User: The target is the WYL domain-containing protein from Hominiventricola filiformis.

Target sequence: MAAYAKATFGLYQGNKEKVHIQFPNSMCGVFIDRFGKDITFRPVNAEYSECAVDVNVSPQFFGWIFSLGKNVKVTRPVSVVEQMRKAAEEFVENY

Starting nanobody: QVQLQESGGGLVQAGGSLRLSCAASGNLSSFIIMGWYRQAPGKEREFVAAISRNGNTAYADSVKGRFTISRDNAKNTVYLQMNSLKPEDTAVYYCASIDKSYWGQGTQVTVSS

The predicted pose of the binder on its target:
């Protein structure tokens, strides 16, 4: 599980980036399952925490973030945030 | 089954200090985000501080610079060092596993003017 998730977003496909992801505190386990138990967490406030992970930025990555719901978001870098926004706008146009 | 037990509350004069402890009966390292909340009479429970298992912290604006959260995984304990206490800090303080929504029973802190 964790090894598969880690490998899917690692160095194997195109442009790697260190991205920062903010998520509800209850979802820490989701990120451990995806990226491994050694990732670093930083609390943001009462509701949210953040992690920084190395990923291959790709439609697969965007799809996974979207699948986690509206309360999970990429916060850095700005280039990836803009790619996420564009991807979401394109989906809205289909419906 | 894990339980959280707070201790160290009491009566203290404004400007004083107090150190709260939160002992976990289970393995503290399984709790990713631990924290402290407080509830004054007639008010909603409010966030005070959080600490990740990696040692990263966050604080409510009202306590920044005065309170310090820390954890000692070997002792299965989370601490809240409270300095420069004010009467508005008077509350029941709760230890919590924020990521798993487990709560302690609370310890009373009363700051007299």
């Amino acid at each position: 599980m964790a090894a598969y998730a880690k490998a899917t977003f690692g160095l194997y496909q195109g442009n790697k980036e260190k991205v920062h992801i903010q998520f509800p505190n209850s979802m820490c386990g989701v990120f451990i399952d995806r990226f491994g138990k050694d990732i670093t967490f930083r609390p943001v406030n009462a509701e949210y925490s953040e992690c920084a992970v190395d990923v291959n930025v790709s439609p697969q990555f965007f799809g996974w973030i979207f699948s986690l719901g509206k309360n999970v978001k990429v916060t850095r870098p700005v280039s990836v945030v803009e790619q996420m926004r564009k991807a979401a706008e394109e989906f809205v146009e289909n419906y | 089954q894990v339980q959280l037990q707070e201790s160290g509350g009491g009566l203290v004069q404004a400007g004083g200090s107090l150190r709260l402890s939160c002992a976990a009966s289970g393995n503290l390292s399984s709790f990713i985000i631990m924290g402290w909340y407080r509830q004054a009479p007639g008010k909603e429970r409010e966030f005070v501080a959080a600490i990740s298992r990696n040692g990263n912290t966050a604080y409510a604006d009202s306590v920044k610079g005065r309170f310090t959260i820390s954890r000692d995984n070997a002792k299965n304990t989370v601490y809240l060092q409270m300095n420069s206490l004010k009467p508005e800090d008077t509350a029941v303080y709760y230890c919590a596993s924020i990521d798993k929504s487990y709560w302690g029973q609370g310890t009373q802190v009363t700051v007299s003017s």

Advisor: The structures and binding effects are all predicted, not measured, and may be mistaken.

User: Numbering each chain sequentially, is mutating binder isoleucine 32 to glycine likely to gain or lose affinity?

Advisor: It is predicted to lose a great deal. In CDR1, the binder's Ile32 rests against the target's helical Cys28 and Ile32 and its loop residue Phe41. Glycine has no side chain to cover this hydrophobic patch, which may be why no reliable complex emerges. The starting design remains the reference, the best so far.

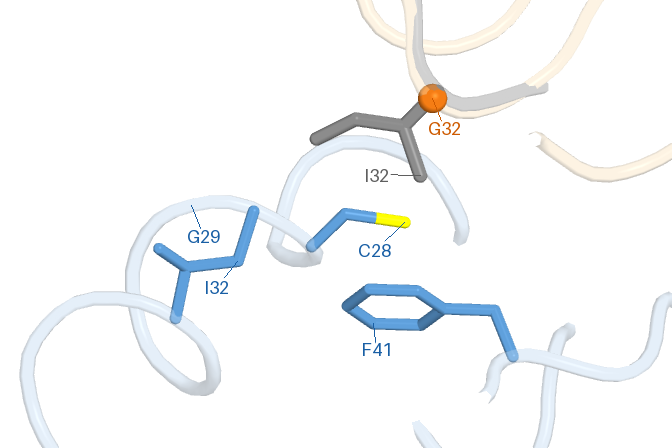
Isoleucine 32 to glycine is overlaid on the reference pose, with the old side chain gray, the new residue orange, and target Cys28, Ile32 and Phe41 blue. Only one of the repeated predictions is pictured each time, with dashes for its possible hydrogen bonds; the text counts only contacts that most of the models share.

User: True or false: mutating binder isoleucine 33 to valine and isoleucine 98 to serine changes binding very little.

Advisor: False; predicted binding deteriorates sharply. Ile33 normally touches target Cys28, and Ile98 in CDR3 touches target Asn25. With both shortened, the nanobody has no convincing placement, though neither mutation can be blamed individually.

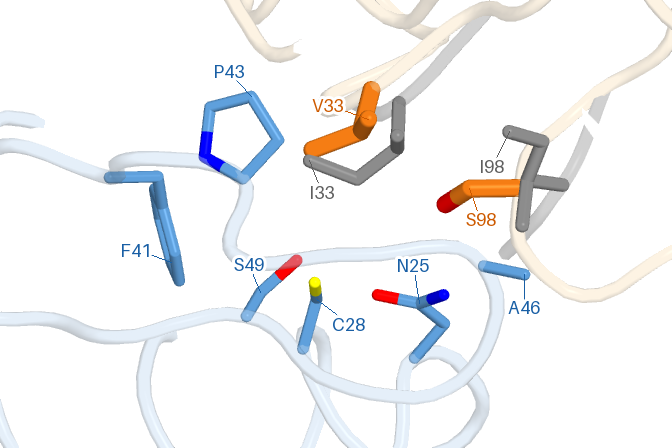
Isoleucine 33 to valine and isoleucine 98 to serine appear with target Asn25, Cys28 and Ala46.

User: Is binding preserved on mutating binder serine 52 to aspartate?

Advisor: No, it is predicted to be greatly reduced. Ser52 in CDR2 hydrogen-bonds to the backbone of target Phe41 and sits against that residue and Pro43. The variant has no dependable pose, suggesting that a larger, charged group fits poorly so near the target's backbone.

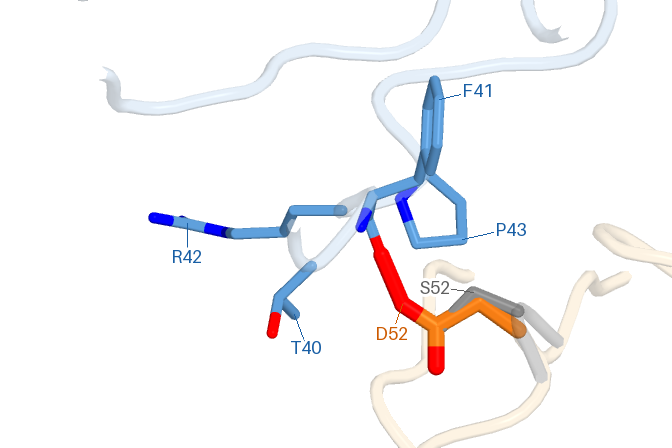
Serine 52 to aspartate is shown beside target Thr40 through Pro43.

User: Is mutating binder arginine 53 to glycine and isoleucine 98 to serine harmful or helpful?

Advisor: Very harmful, by prediction. The pair removes the arginine that hydrogen-bonds to the backbone of target Lys37 and the isoleucine that meets target Asn25. No trustworthy structure shows which loss matters more.

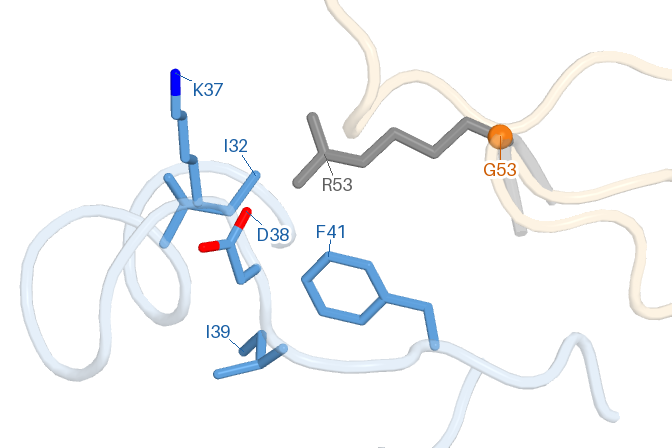
Arginine 53 to glycine is shown near target Lys37, Asp38 and Phe41.

User: Assess whether binder alanine 58 to asparagine is likely to gain or lose affinity.

Advisor: It is expected to lose affinity. Asn58 keeps alanine's contact with Pro43, on a target strand, and adds a hydrogen bond to the backbone of target Val44, while binder Phe47 loses touch with target Asn45. The new bond may not repay the cost of taking a polar amide out of water.

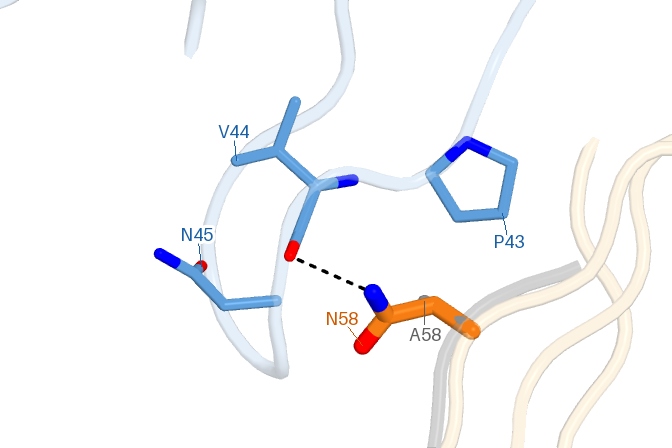
Alanine 58 to asparagine appears beside target Pro43, Val44 and Asn45.

User: True or false: binder serine 52 to arginine, with arginine 53 to aspartate, changes binding very little.

Advisor: False; modelled binding deteriorates severely, leaving no clear pose. Both original residues hydrogen-bond to the target's backbone, at Phe41 and Lys37 respectively. Crowding at position 52 or charge reversal at 53 could be responsible.

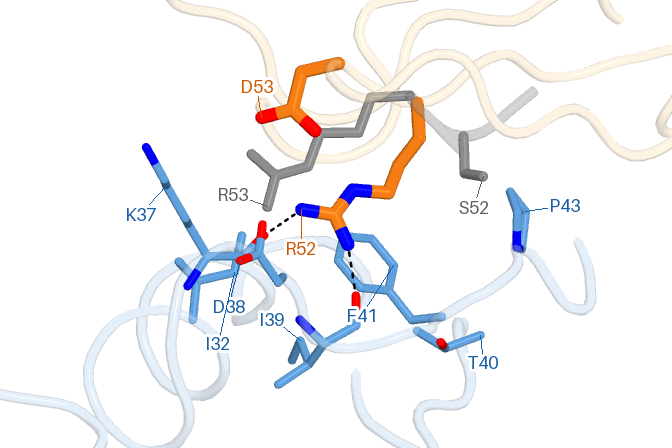
Serine 52 to arginine and arginine 53 to aspartate appear with target Lys37, Asp38 and Phe41.

User: Is binding preserved with binder alanine 50 to tyrosine and aspartate 99 to serine?

Advisor: No, predicted binding falls steeply. Ala50 lies against target Pro43 and Asp99 against target Cys28, and the variant cannot be placed reliably. Tyrosine may be too bulky for alanine's space, but this round cannot separate that from losing the aspartate.

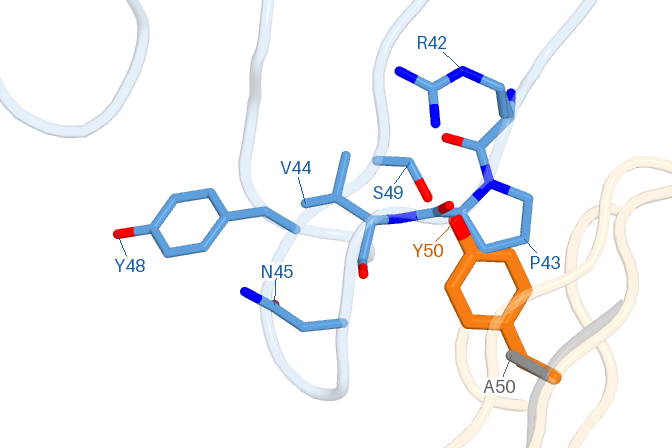
Alanine 50 to tyrosine is overlaid on the reference pose near target Arg42, Pro43 and Val44.

User: Is binder isoleucine 32 to threonine, with asparagine 54 to valine, harmful or helpful?

Advisor: Strongly harmful in the prediction, with no credible bound arrangement. Threonine brings a hydroxyl to the position facing the target's hydrophobic patch. Asn54 touches target Thr40 and hydrogen-bonds to the Phe41 backbone, a bond that valine's side chain cannot make. Either mismatch could contribute.

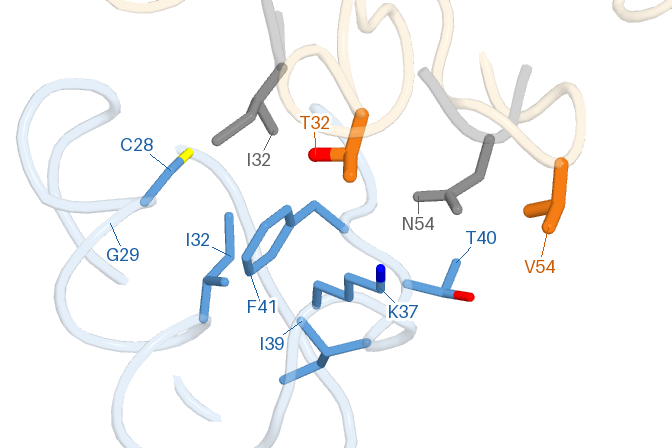
Isoleucine 32 to threonine and asparagine 54 to valine appear with target Cys28, Ile32, Thr40 and Phe41.

User: Is affinity likely to rise or fall with binder asparagine 54 to tyrosine and alanine 58 to leucine?

Advisor: It is predicted to fall a long way. A large ring replaces the amide beside target Thr40 and Phe41, and a longer chain replaces the methyl on target Pro43. Either might crowd the interface, but the pose is too uncertain to tell.

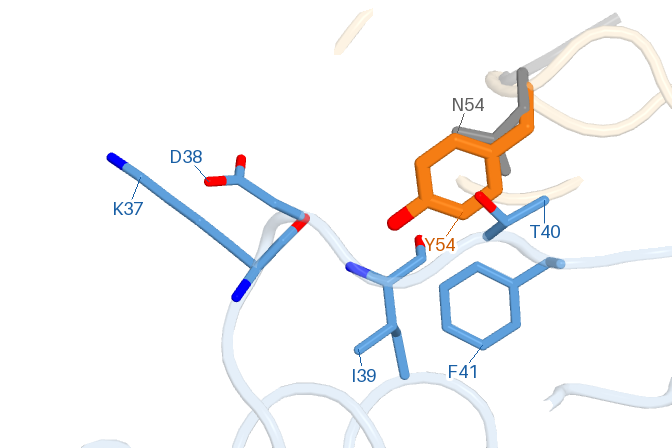
Asparagine 54 to tyrosine is overlaid on the reference pose beside target Lys37 through Phe41.

User: True or false: binder alanine 58 to valine changes binding very little.

Advisor: False; predicted binding improves. Valine keeps the contact with target Pro43 and also reaches Val44, so a little more nonpolar surface seems to suit this strand. Binder Phe47 loses target Asn45, as it does with asparagine here, so that loss alone is unlikely to explain the asparagine result. The Val58 design becomes the reference.

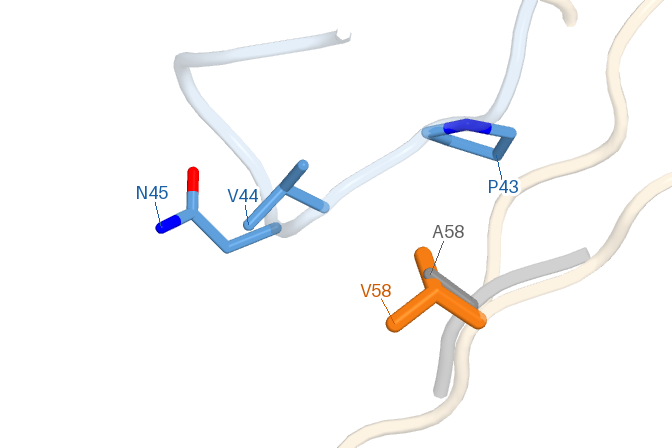
Alanine 58 to valine is shown with target Pro43, Val44 and Asn45.

User: Is binding preserved with binder isoleucine 98 to leucine?

Advisor: Preserved and improved, according to the prediction. Leucine still meets target Asn25 and now touches Ala46 in another target loop. The two side chains are the same size, so branching farther from the backbone probably provides the reach. Leu98 joins Val58 in the reference.

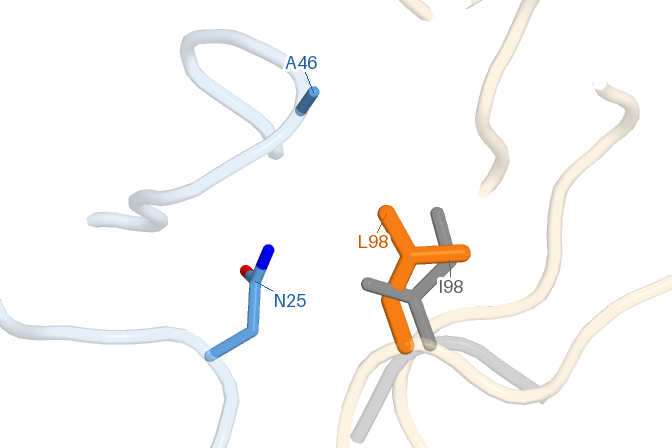
Isoleucine 98 to leucine appears with target Asn25 and Ala46.

User: Is binder serine 52 to tyrosine harmful or helpful to the complex?

Advisor: It is predicted to be very harmful. Serine's close, hydrogen-bonded fit against target Phe41 gives way to an unresolved pose. Tyrosine also has a hydroxyl, but at the far end of a ring. Together with the aspartate result, this suggests room for only a small residue.

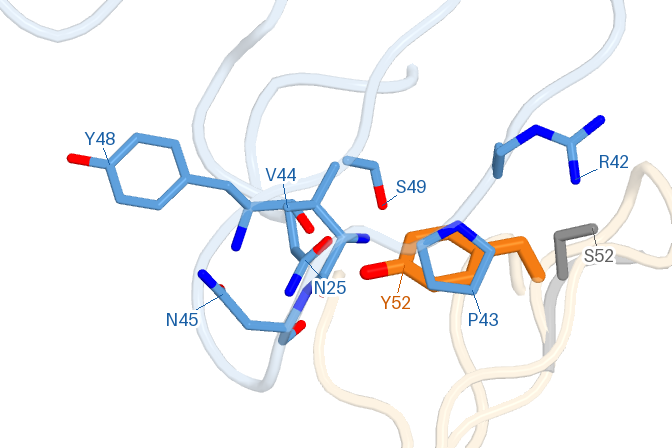
Serine 52 to tyrosine is overlaid on the reference pose near target Arg42, Pro43 and Tyr48.

User: Assess whether binder isoleucine 32 to valine is likely to gain or lose affinity.

Advisor: Likely neither; predicted affinity holds. Valine loses contact with the target's Ile32 but keeps its Cys28 and Phe41. Unlike glycine, it apparently covers enough of the patch. The reference retains isoleucine.

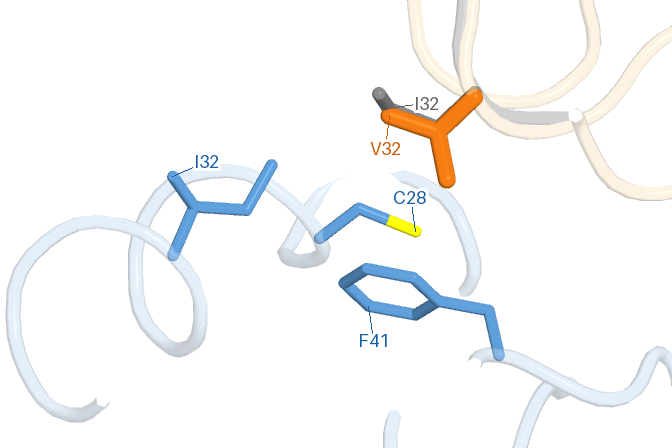
Isoleucine 32 to valine is shown with target Cys28, Ile32 and Phe41.

User: True or false: binder phenylalanine 31 to leucine, with arginine 53 to valine, changes binding very little.

Advisor: False; computed binding improves. Neither residue at position 31 makes a lasting target contact, and Val53 gives up arginine's hydrogen bond to target Lys37 while only grazing Phe41. These contacts do not explain the gain, and neither mutation can take sole credit. Both enter the reference.

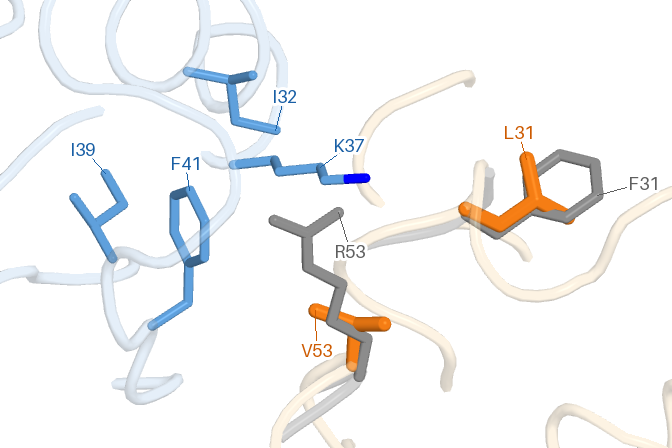
Phenylalanine 31 to leucine and arginine 53 to valine appear with target Lys37, Ile39 and Phe41.

User: Is binding preserved with binder valine 58 to glycine?

Advisor: No, it is expected to drop sharply. Where valine covers target Pro43 and Val44, glycine only brushes Pro43. Binder Ile33 also loses a contact that it makes with target Asn25 in the reference, hinting that position 58 helps seat the wider interface.

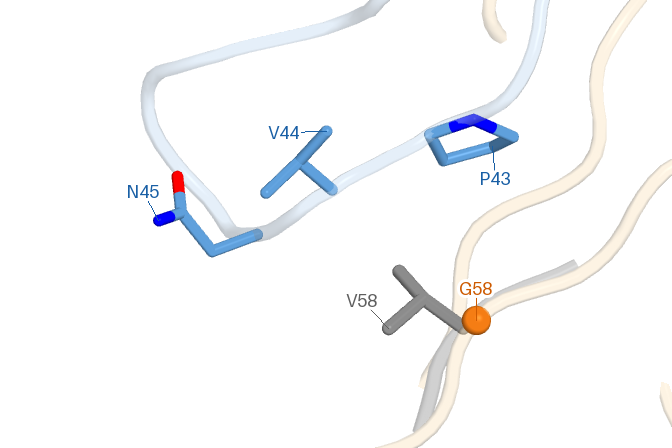
Valine 58 to glycine is shown beside target Pro43, Val44 and Asn45.

User: Is binder valine 53 to tryptophan, with asparagine 54 to aspartate, harmful or helpful?

Advisor: Very harmful, as modelled. Trp53 trades a faint contact with target Phe41 for one with Lys37. Asp54 merely skims target Thr40 and Phe41 and loses the backbone hydrogen bond, plausibly because aspartate lacks asparagine's donor group. Binder Ile33 gains target Pro43 but loses Asn25, and binder Leu98 loses target Ala46. Either mutation could drive these shifts.

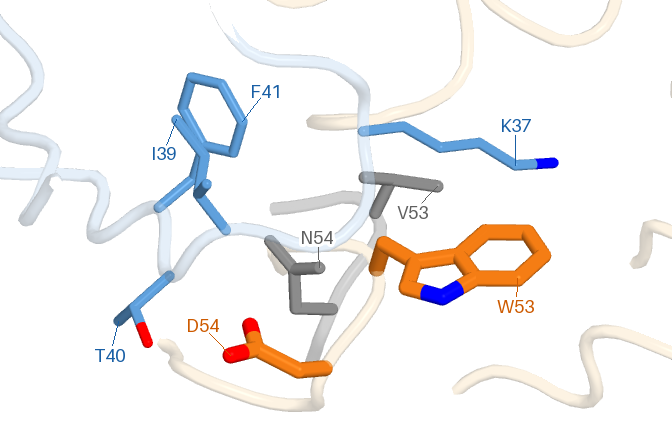
Valine 53 to tryptophan and asparagine 54 to aspartate appear with target Lys37, Thr40 and Phe41.

User: Is binder leucine 98 to glycine likely to gain or lose affinity?

Advisor: Likely neither; modelled affinity stays about level. Leucine's packing against target Asn25 and Ala46 gives way to a hydrogen bond from glycine's backbone to Asn25. Binder Asp99 also gains contact with target Ser26, and binder Lys100 forms a salt bridge with target Glu47. A more flexible CDR3 may thus compensate for the missing side chain. The reference keeps Leu98.

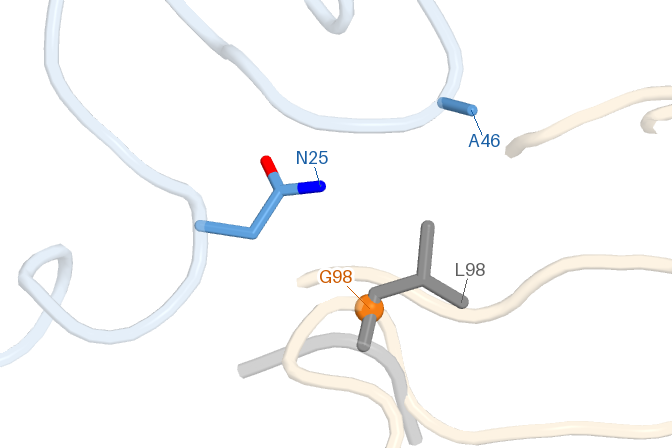
Leucine 98 to glycine is shown with target Asn25 and Ala46.

User: True or false: compared with the reference, binder valine 58 to alanine changes binding very little.

Advisor: False; predicted binding deteriorates, though less than with glycine. Alanine holds target Pro43 but cannot reach Val44, and binder Ile33 again loses target Asn25. From glycine to alanine to valine, fuller coverage of this strand appears to help.

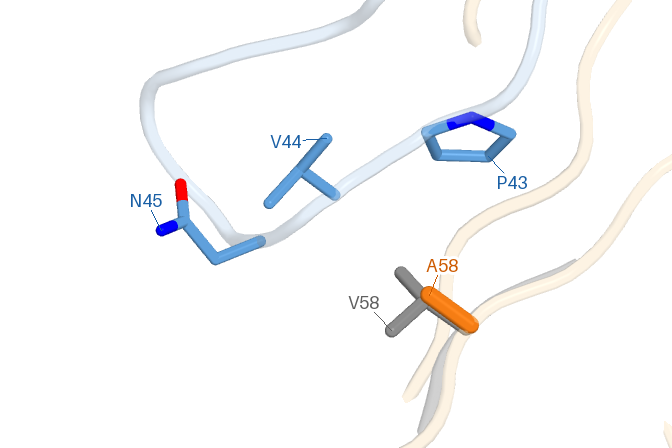
Valine 58 to alanine appears with target Pro43, Val44 and Asn45.

User: Is binding preserved with binder threonine 57 to asparagine?

Advisor: Yes, it is predicted to be essentially preserved. Both polar residues make only glancing contact with target Pro43, so there is probably little to gain or lose. Thr57 stays in the reference.

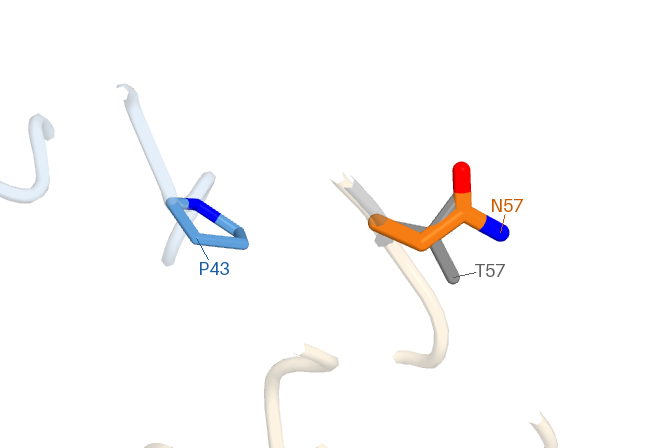
Threonine 57 to asparagine is shown near target Pro43.

User: Which design is best overall?

Advisor: The best combines phenylalanine 31 to leucine, arginine 53 to valine, alanine 58 to valine and isoleucine 98 to leucine. It is predicted to bind far better than the starting nanobody, with a confidently modelled interface.

Final sequence: QVQLQESGGGLVQAGGSLRLSCAASGNLSSLIIMGWYRQAPGKEREFVAAISVNGNTVYADSVKGRFTISRDNAKNTVYLQMNSLKPEDTAVYYCASLDKSYWGQGTQVTVSS

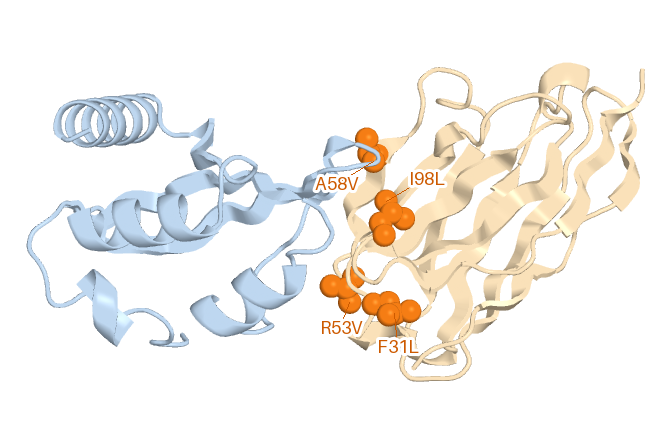
The whole final complex shows the target in pale blue and the binder in pale orange, with the mutated side chains as orange spheres.

User: What does this target want from a binder?

Advisor: The predictions favor a close fit between CDR2 and the target stretch from Thr40 to Val44. Binder Ser52, Asn54 and Asn56 all hydrogen-bond to the backbone of target Phe41, which points to compact polar side chains there, although only position 52 is tested alone. Next to them, binder Ala50 rests on target Pro43, and binder position 58 does best with valine, whose nonpolar branches cover target Pro43 and Val44.

In CDR1, they favor isoleucine or valine at position 32, against target Cys28 and Phe41, with binder Ile33 and the CDR3 residue Asp99 also touching that cysteine. Binder position 98 has two comparable options: leucine spanning target Asn25 and Ala46, or glycine with new polar contacts along CDR3. Binder Leu31 and Val53 are favored as a pair, for unclear reasons, and position 57 accepts threonine or asparagine.

The predictions argue against glycine at binder positions 32 and 58, aspartate or tyrosine at 52, and asparagine at 58 despite its extra hydrogen bond. Enlarging the binder's Ala50 or replacing its Asn54 also looks risky, though that evidence comes only from paired mutations.